Scientist: The surface this minibinder covers is a face of strands and flanking loops on the S1 motif domain of Coxiella burnetii polyribonucleotide nucleotidyltransferase.

The target's sequence is GKVYEGTVVKITDFGAFVQILPNTQGLVHISQIAQERVENVRDYLEEGQVIRVKVIEIDRQGRVRLSMK

The 78-residue binder starts as MSPEDDAAEDEISELLQFLGFDLMGGEKPLSELRRQLKRIKRMVRNASKRLRRRFAKSVEELEEMFEEVREKEAREAQ

How should I read comparisons between its mutants?

Colleague: Each is set against the running best. Every gain, loss or tie, like every structure, is computed rather than measured.

Scientist: What about Phe18 to Glu, where the binder's first helix rests on target Arg63?

Colleague: It is predicted to bind better and becomes the running best. Glu18 still lies against Arg63, and its negative charge probably suits that positive neighbour.

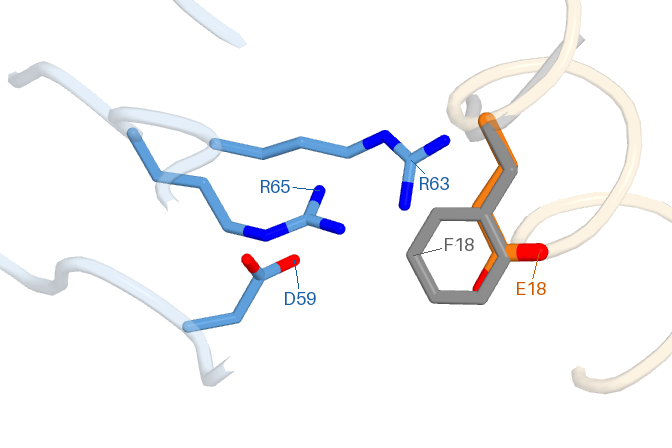
Phe18 to Glu, with the old side chain gray, the new one orange, and target Asp59, Arg63 and Arg65 blue. Dashes in these pictures mark polar contacts in a single prediction; a bond that most other predictions lack is treated as absent in the text.

Scientist: And Phe21 to Ile with Glu61 to Asp? Phe21, in the first helix, touches target Phe17, Gly26, Leu27, Arg63 and Val64. Glu61, in the third, meets target Thr12 and Asp13, hydrogen bonding to the latter's backbone.

Colleague: Predicted binding is far weaker, so the pair is dropped. The binder cannot be placed reliably, leaving no contacts to explain why.

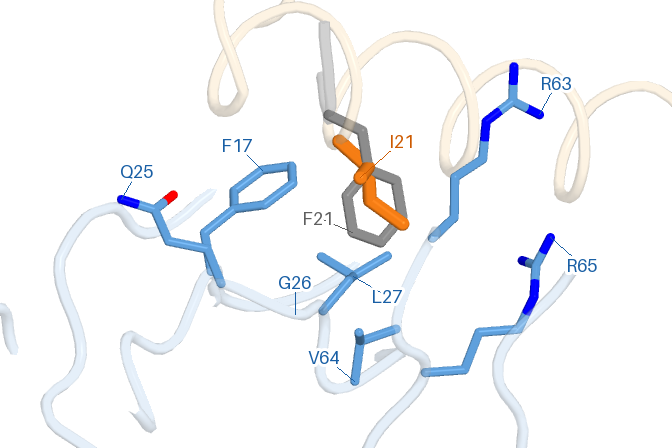
Phe21 to Ile, with target residues including Phe17, Leu27 and Arg63.

Scientist: Gly25, in the first helix, has no lasting target contact. What does Gly25 to Arg do?

Colleague: Computed binding goes up, and the mutation is kept. Arg25 hydrogen bonds to the backbone of target Gln61 and Gly62, though simply replacing a flexible glycine may help by steadying the helix.

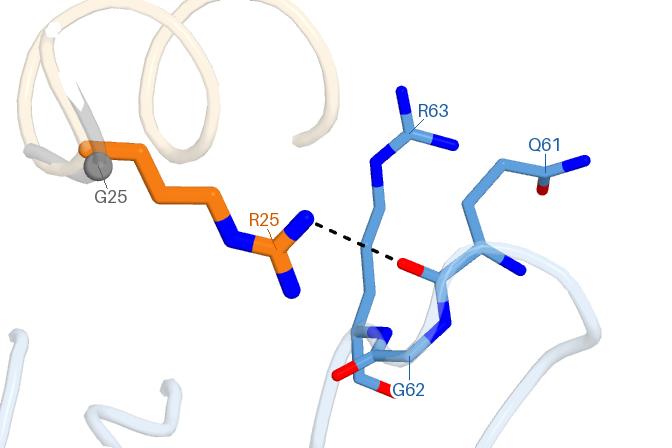
Gly25 to Arg, with target Gln61, Gly62 and Arg63.

Scientist: How about Ser58 to His, where the third helix hydrogen bonds to target Asp13?

Colleague: That mutant ranks far lower. Histidine touches Asp13 without the bond, and binder Glu61 now sits near that like charge. The ring may be too bulky here.

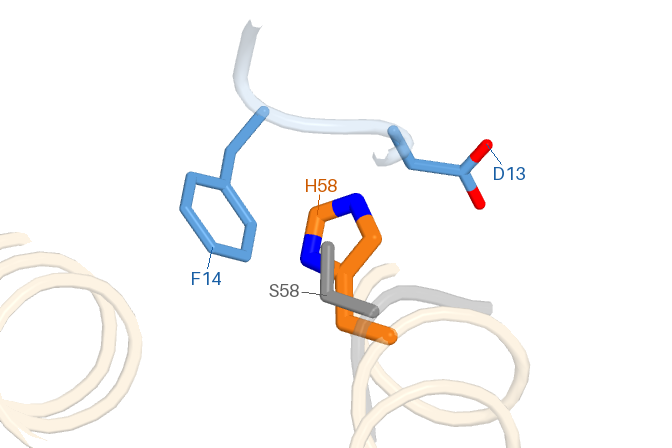
Ser58 to His, with target Asp13 and Phe14.

Scientist: And Glu61 to Asp alone, at the contact with target Thr12 and Asp13?

Colleague: Predicted binding is far stronger, making this the running best. Asp61 retains the Thr12 contact and the bond to Asp13's backbone. Binder Met24 gains target Val9, while binder Ser58 trades its Asp13 bond for contact with target Phe14. The shorter acid plausibly lets the helix settle more snugly.

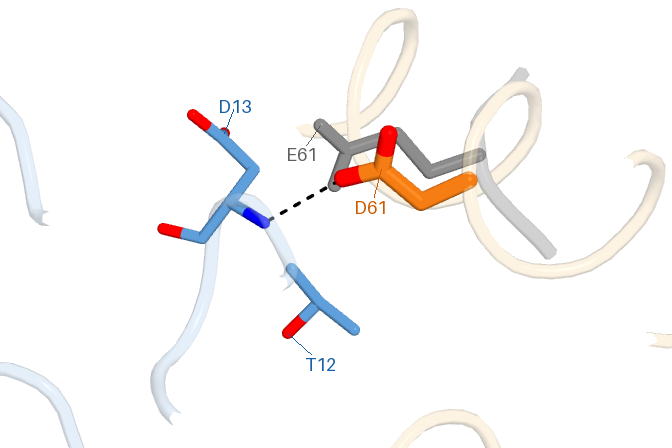
Glu61 to Asp, with target Thr12 and Asp13.

Scientist: Met24, in the first helix, now lies across target Val9, Lys10 and Phe17. What happens with Met24 to Glu?

Colleague: Computed binding goes down sharply. Glutamate reaches Lys10 and Phe17 but loses Val9. This patch seems to prefer a nonpolar partner despite the lysine.

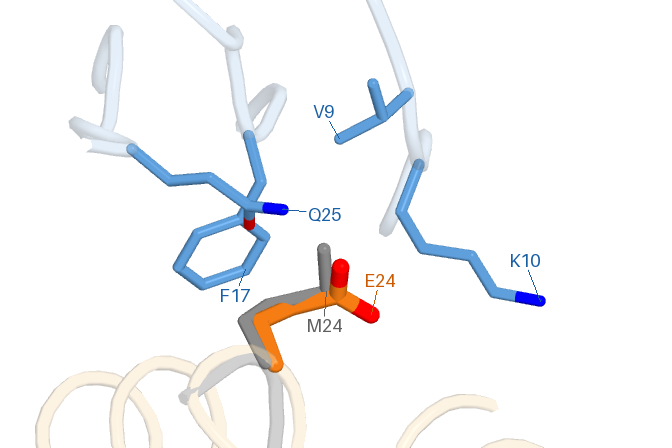
Met24 to Glu, with target Val9, Lys10, Phe17 and Gln25.

Scientist: What about Asp61 to Pro, replacing the residue bonded to target Asp13's backbone?

Colleague: It is predicted to bind far worse. Proline touches target Thr12 but lacks that bond, and binder Glu14's salt bridge to target Arg65 disappears. Proline may also distort the helix.

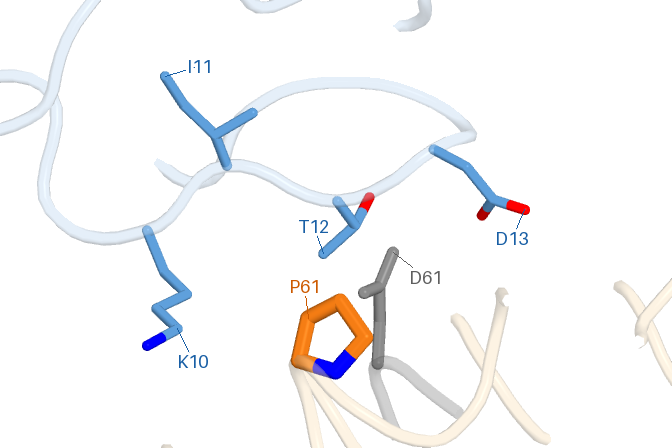
Asp61 to Pro, with target Lys10, Ile11, Thr12 and Asp13.

Scientist: Take Gln17 to Met with Asp22 to Pro, both in the first helix. Gln17 touches target Phe14 and Leu27 and hydrogen bonds to Arg65, while Asp22 grazes target Arg63.

Colleague: The pair ranks far lower. Met17 meets Leu27 and Arg65 without the bond, and Pro22 has no stable contact. The lost bond or a strained helix could be responsible, but the mutations cannot be separated.

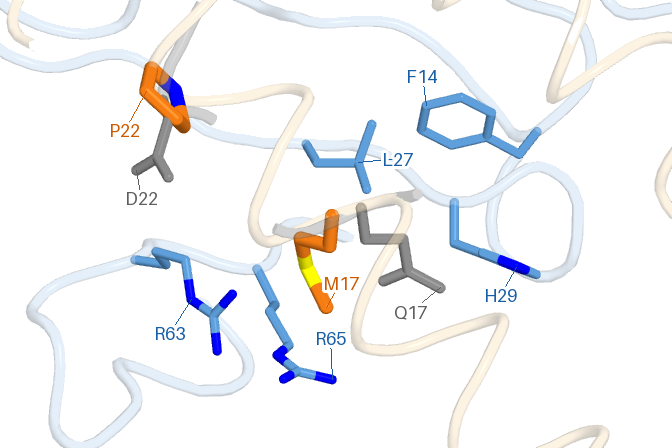
Gln17 to Met and Asp22 to Pro, with target residues including Leu27, Arg63 and Arg65.

Scientist: And Glu68 to Asp, shortening the third-helix acid that pairs with target Lys10?

Colleague: Predicted binding is about the same, so Glu68 stays. The salt bridge survives, suggesting that either length serves.

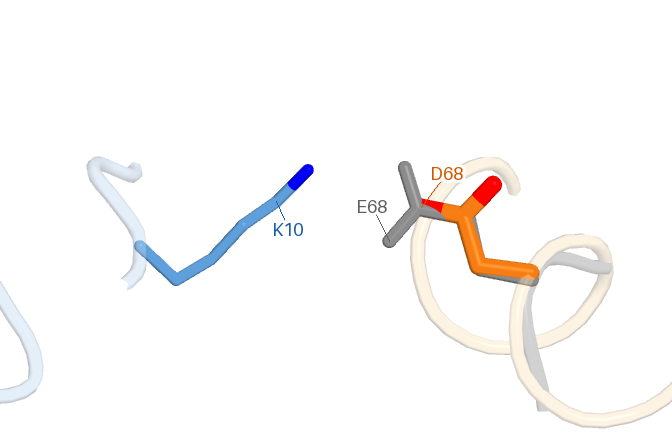
Glu68 to Asp, with target Lys10.

Scientist: How does Asp61 to Leu fare, where aspartate meets target Thr12 and Asp13?

Colleague: Predicted binding is much weaker. Leucine still touches Thr12, but the side chain's backbone bond is gone, and binder Leu62 loses target Phe14. Nonpolar contact apparently cannot replace that polar anchor.

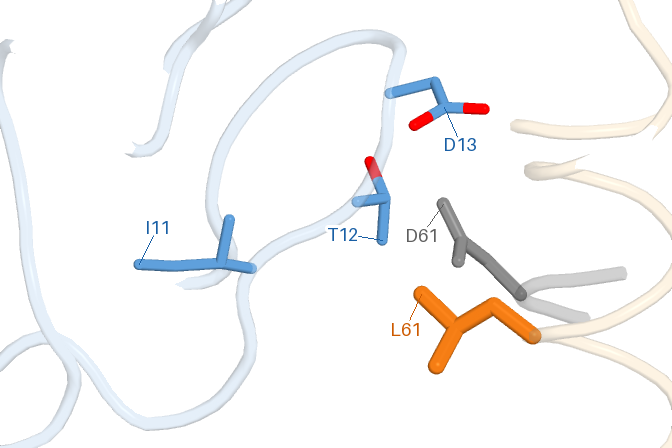
Asp61 to Leu, with target Ile11, Thr12 and Asp13.

Scientist: What about Ser58 to His now that binder Asp61 is present and the serine rests on target Phe14?

Colleague: It ranks far lower here too. Histidine touches target Asp13 and Phe14 and even hydrogen bonds to Asp13, but binder Phe21 loses target Val64. Its bulk may shift the binder.

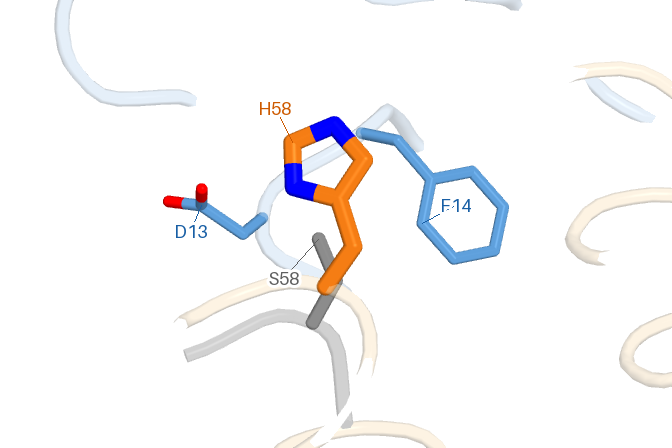
Ser58 to His, with target Asp13 and Phe14.

Scientist: And Met24 to Ser, over target Val9, Lys10 and Phe17?

Colleague: Computed binding goes down steeply. Serine retains only Phe17. Together with the glutamate mutant, this suggests that both reach and nonpolar character matter.

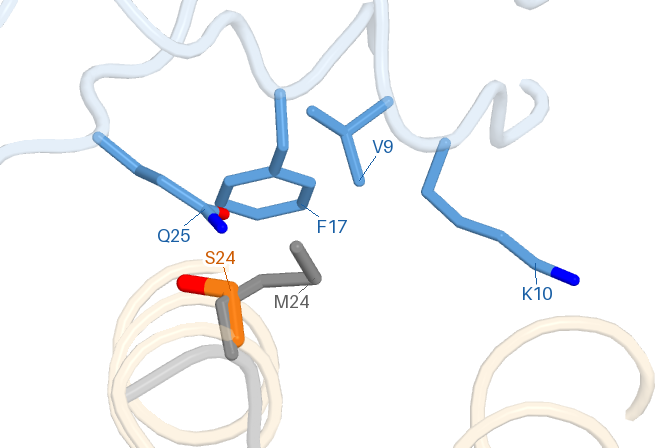
Met24 to Ser, with target Val9, Lys10, Phe17 and Gln25.

Scientist: Binder Arg25 bonds to the backbone of target Gln61 and Gly62. What does Arg25 to Gln do?

Colleague: The ranking hardly moves, and Arg25 stays. Glutamine makes no lasting contact, so those bonds seem dispensable, which fits the idea of a steadier helix without glycine.

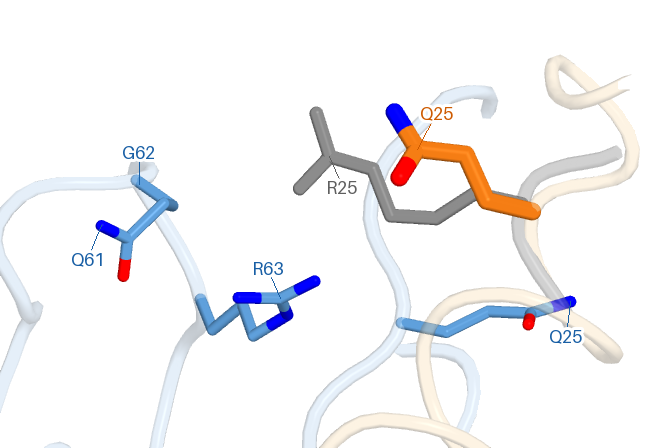
Arg25 to Gln, with target Gln25, Gln61, Gly62 and Arg63.

Scientist: And Ala7 to Glu, at a first-helix position with no regular target contact?

Colleague: Computed binding is essentially unchanged, so alanine remains. Glutamate finds no partner either, which probably explains the tie.

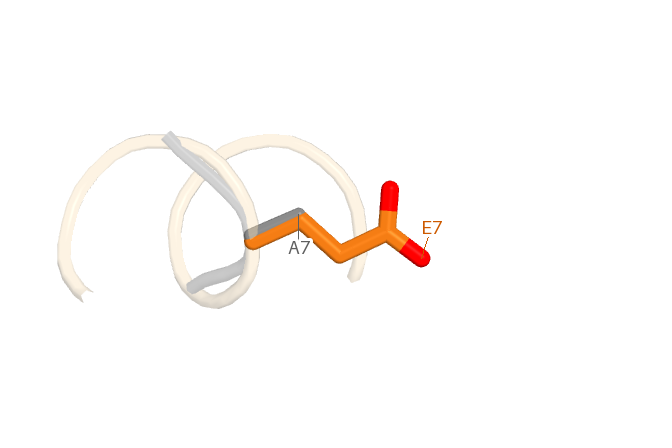
Ala7 to Glu, with no target residue close enough to draw.

Scientist: What about Arg54 to Lys, where the third helix just brushes target Asp13?

Colleague: It ranks about level, and arginine is retained. Lysine offers the same charge and the same marginal contact, so presumably little changes.

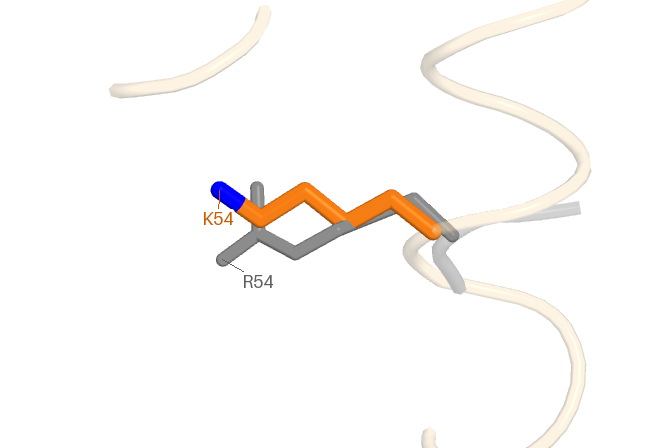
Arg54 to Lys, with no target residue near enough to show.

Scientist: And Asp61 to Lys, reversing the charge that sits against target Thr12 and Asp13?

Colleague: That mutant is predicted to bind worse. Lysine touches target Lys10 and Thr12 but loses the bond to Asp13's backbone. Nearby target Lys10 and Arg42 probably repel it.

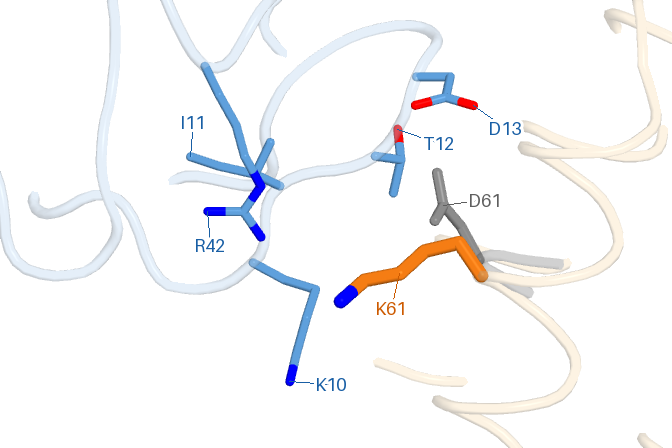
Asp61 to Lys, with target residues including Lys10, Thr12 and Arg42.

Scientist: Consider Met1 to Ser with Phe21 to Ile. Met1, at the binder's tip, has no settled contact, while Phe21 spans target Phe17, Gly26, Leu27, Arg63 and Val64.

Colleague: Predicted binding is stronger, and both are kept. Ser1 stays free, and Ile21 touches only Leu27 and Arg63. Binder Gln17 shifts from target Phe14 to His29, binder Arg25 settles against target Gly62, and binder Lys28 hydrogen bonds to target Gln61. The smaller side chain may permit this rearrangement, though neither mutation is isolated. Ile21 with Asp61 ranks far lower in the earlier background, so context seems to matter.

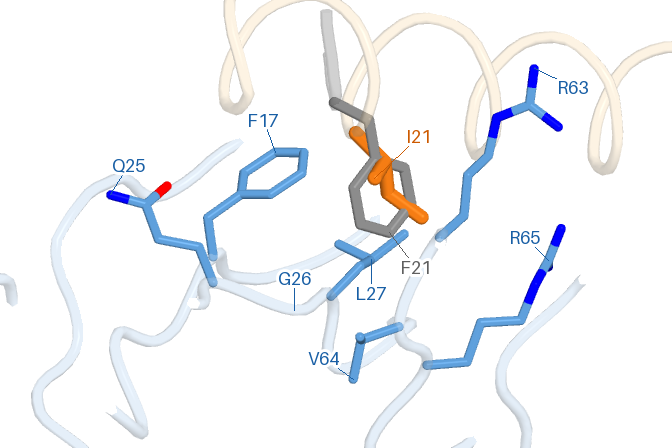
Phe21 to Ile, with target residues including Phe17, Leu27 and Arg63.

Scientist: And Ile21 to Tyr, against target Leu27 and Arg63?

Colleague: Computed binding goes down, so isoleucine stays. Tyrosine recovers phenylalanine's contacts and hydrogen bonds to target Val64's backbone. However, binder Gln17 loses target His29, and binder Asp22 loses its salt bridge to Arg63. Accommodating the ring may cost its neighbours more than it adds.

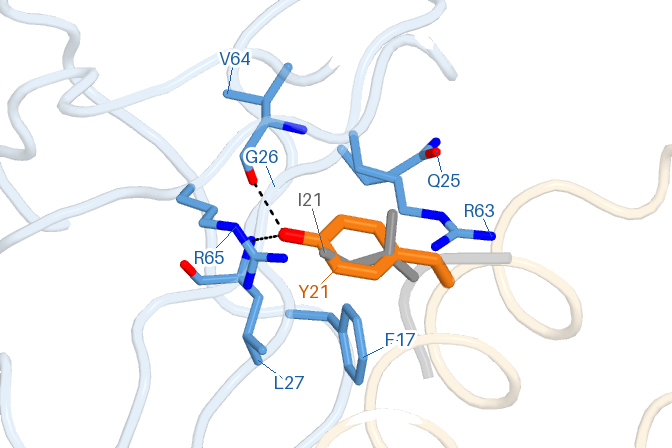
Ile21 to Tyr, with target residues including Leu27, Arg63 and Val64.

Scientist: Which design ranks highest overall?

Colleague: The one carrying Ser1, Glu18, Ile21, Arg25 and Asp61. It is predicted to bind far better than the start, with a confidently modelled interface.

Its sequence is SSPEDDAAEDEISELLQELGIDLMRGEKPLSELRRQLKRIKRMVRNASKRLRRRFAKSVEDLEEMFEEVREKEAREAQ

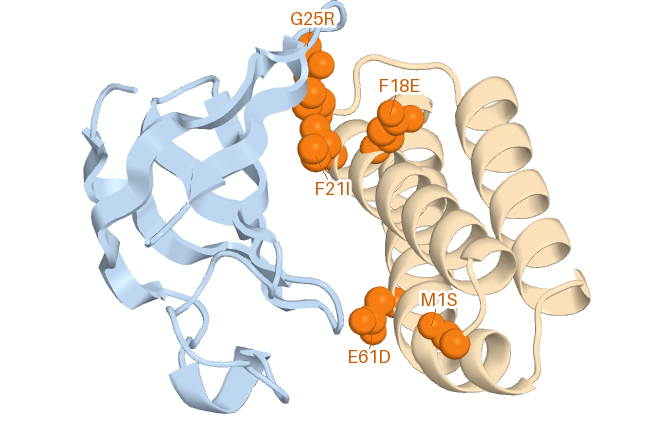
The final complex, with the target pale blue, the binder pale orange, and side chains that differ from the start as orange spheres.

Scientist: What does this target want from a binder?

Colleague: The predictions favor a nonpolar centre edged with acids. Binder Met24 supplies a long nonpolar side chain over target Lys10 and Phe17, with binder Ile21 on target Leu27 and binder Leu62 on target Phe14. Around them, binder Glu14 pairs with target Arg65, binder Glu18 and Asp22 with target Arg63, and either acid at binder position 68 with target Lys10.

Beside target Asp13, they favor a small serine at binder position 58 and a short, hydrogen-bonding aspartate at 61. Binder position 25 takes arginine or glutamine in preference to glycine. They argue against giving the binder glutamate or serine at 24, tyrosine at 21, histidine at 58, or proline, leucine or lysine at 61.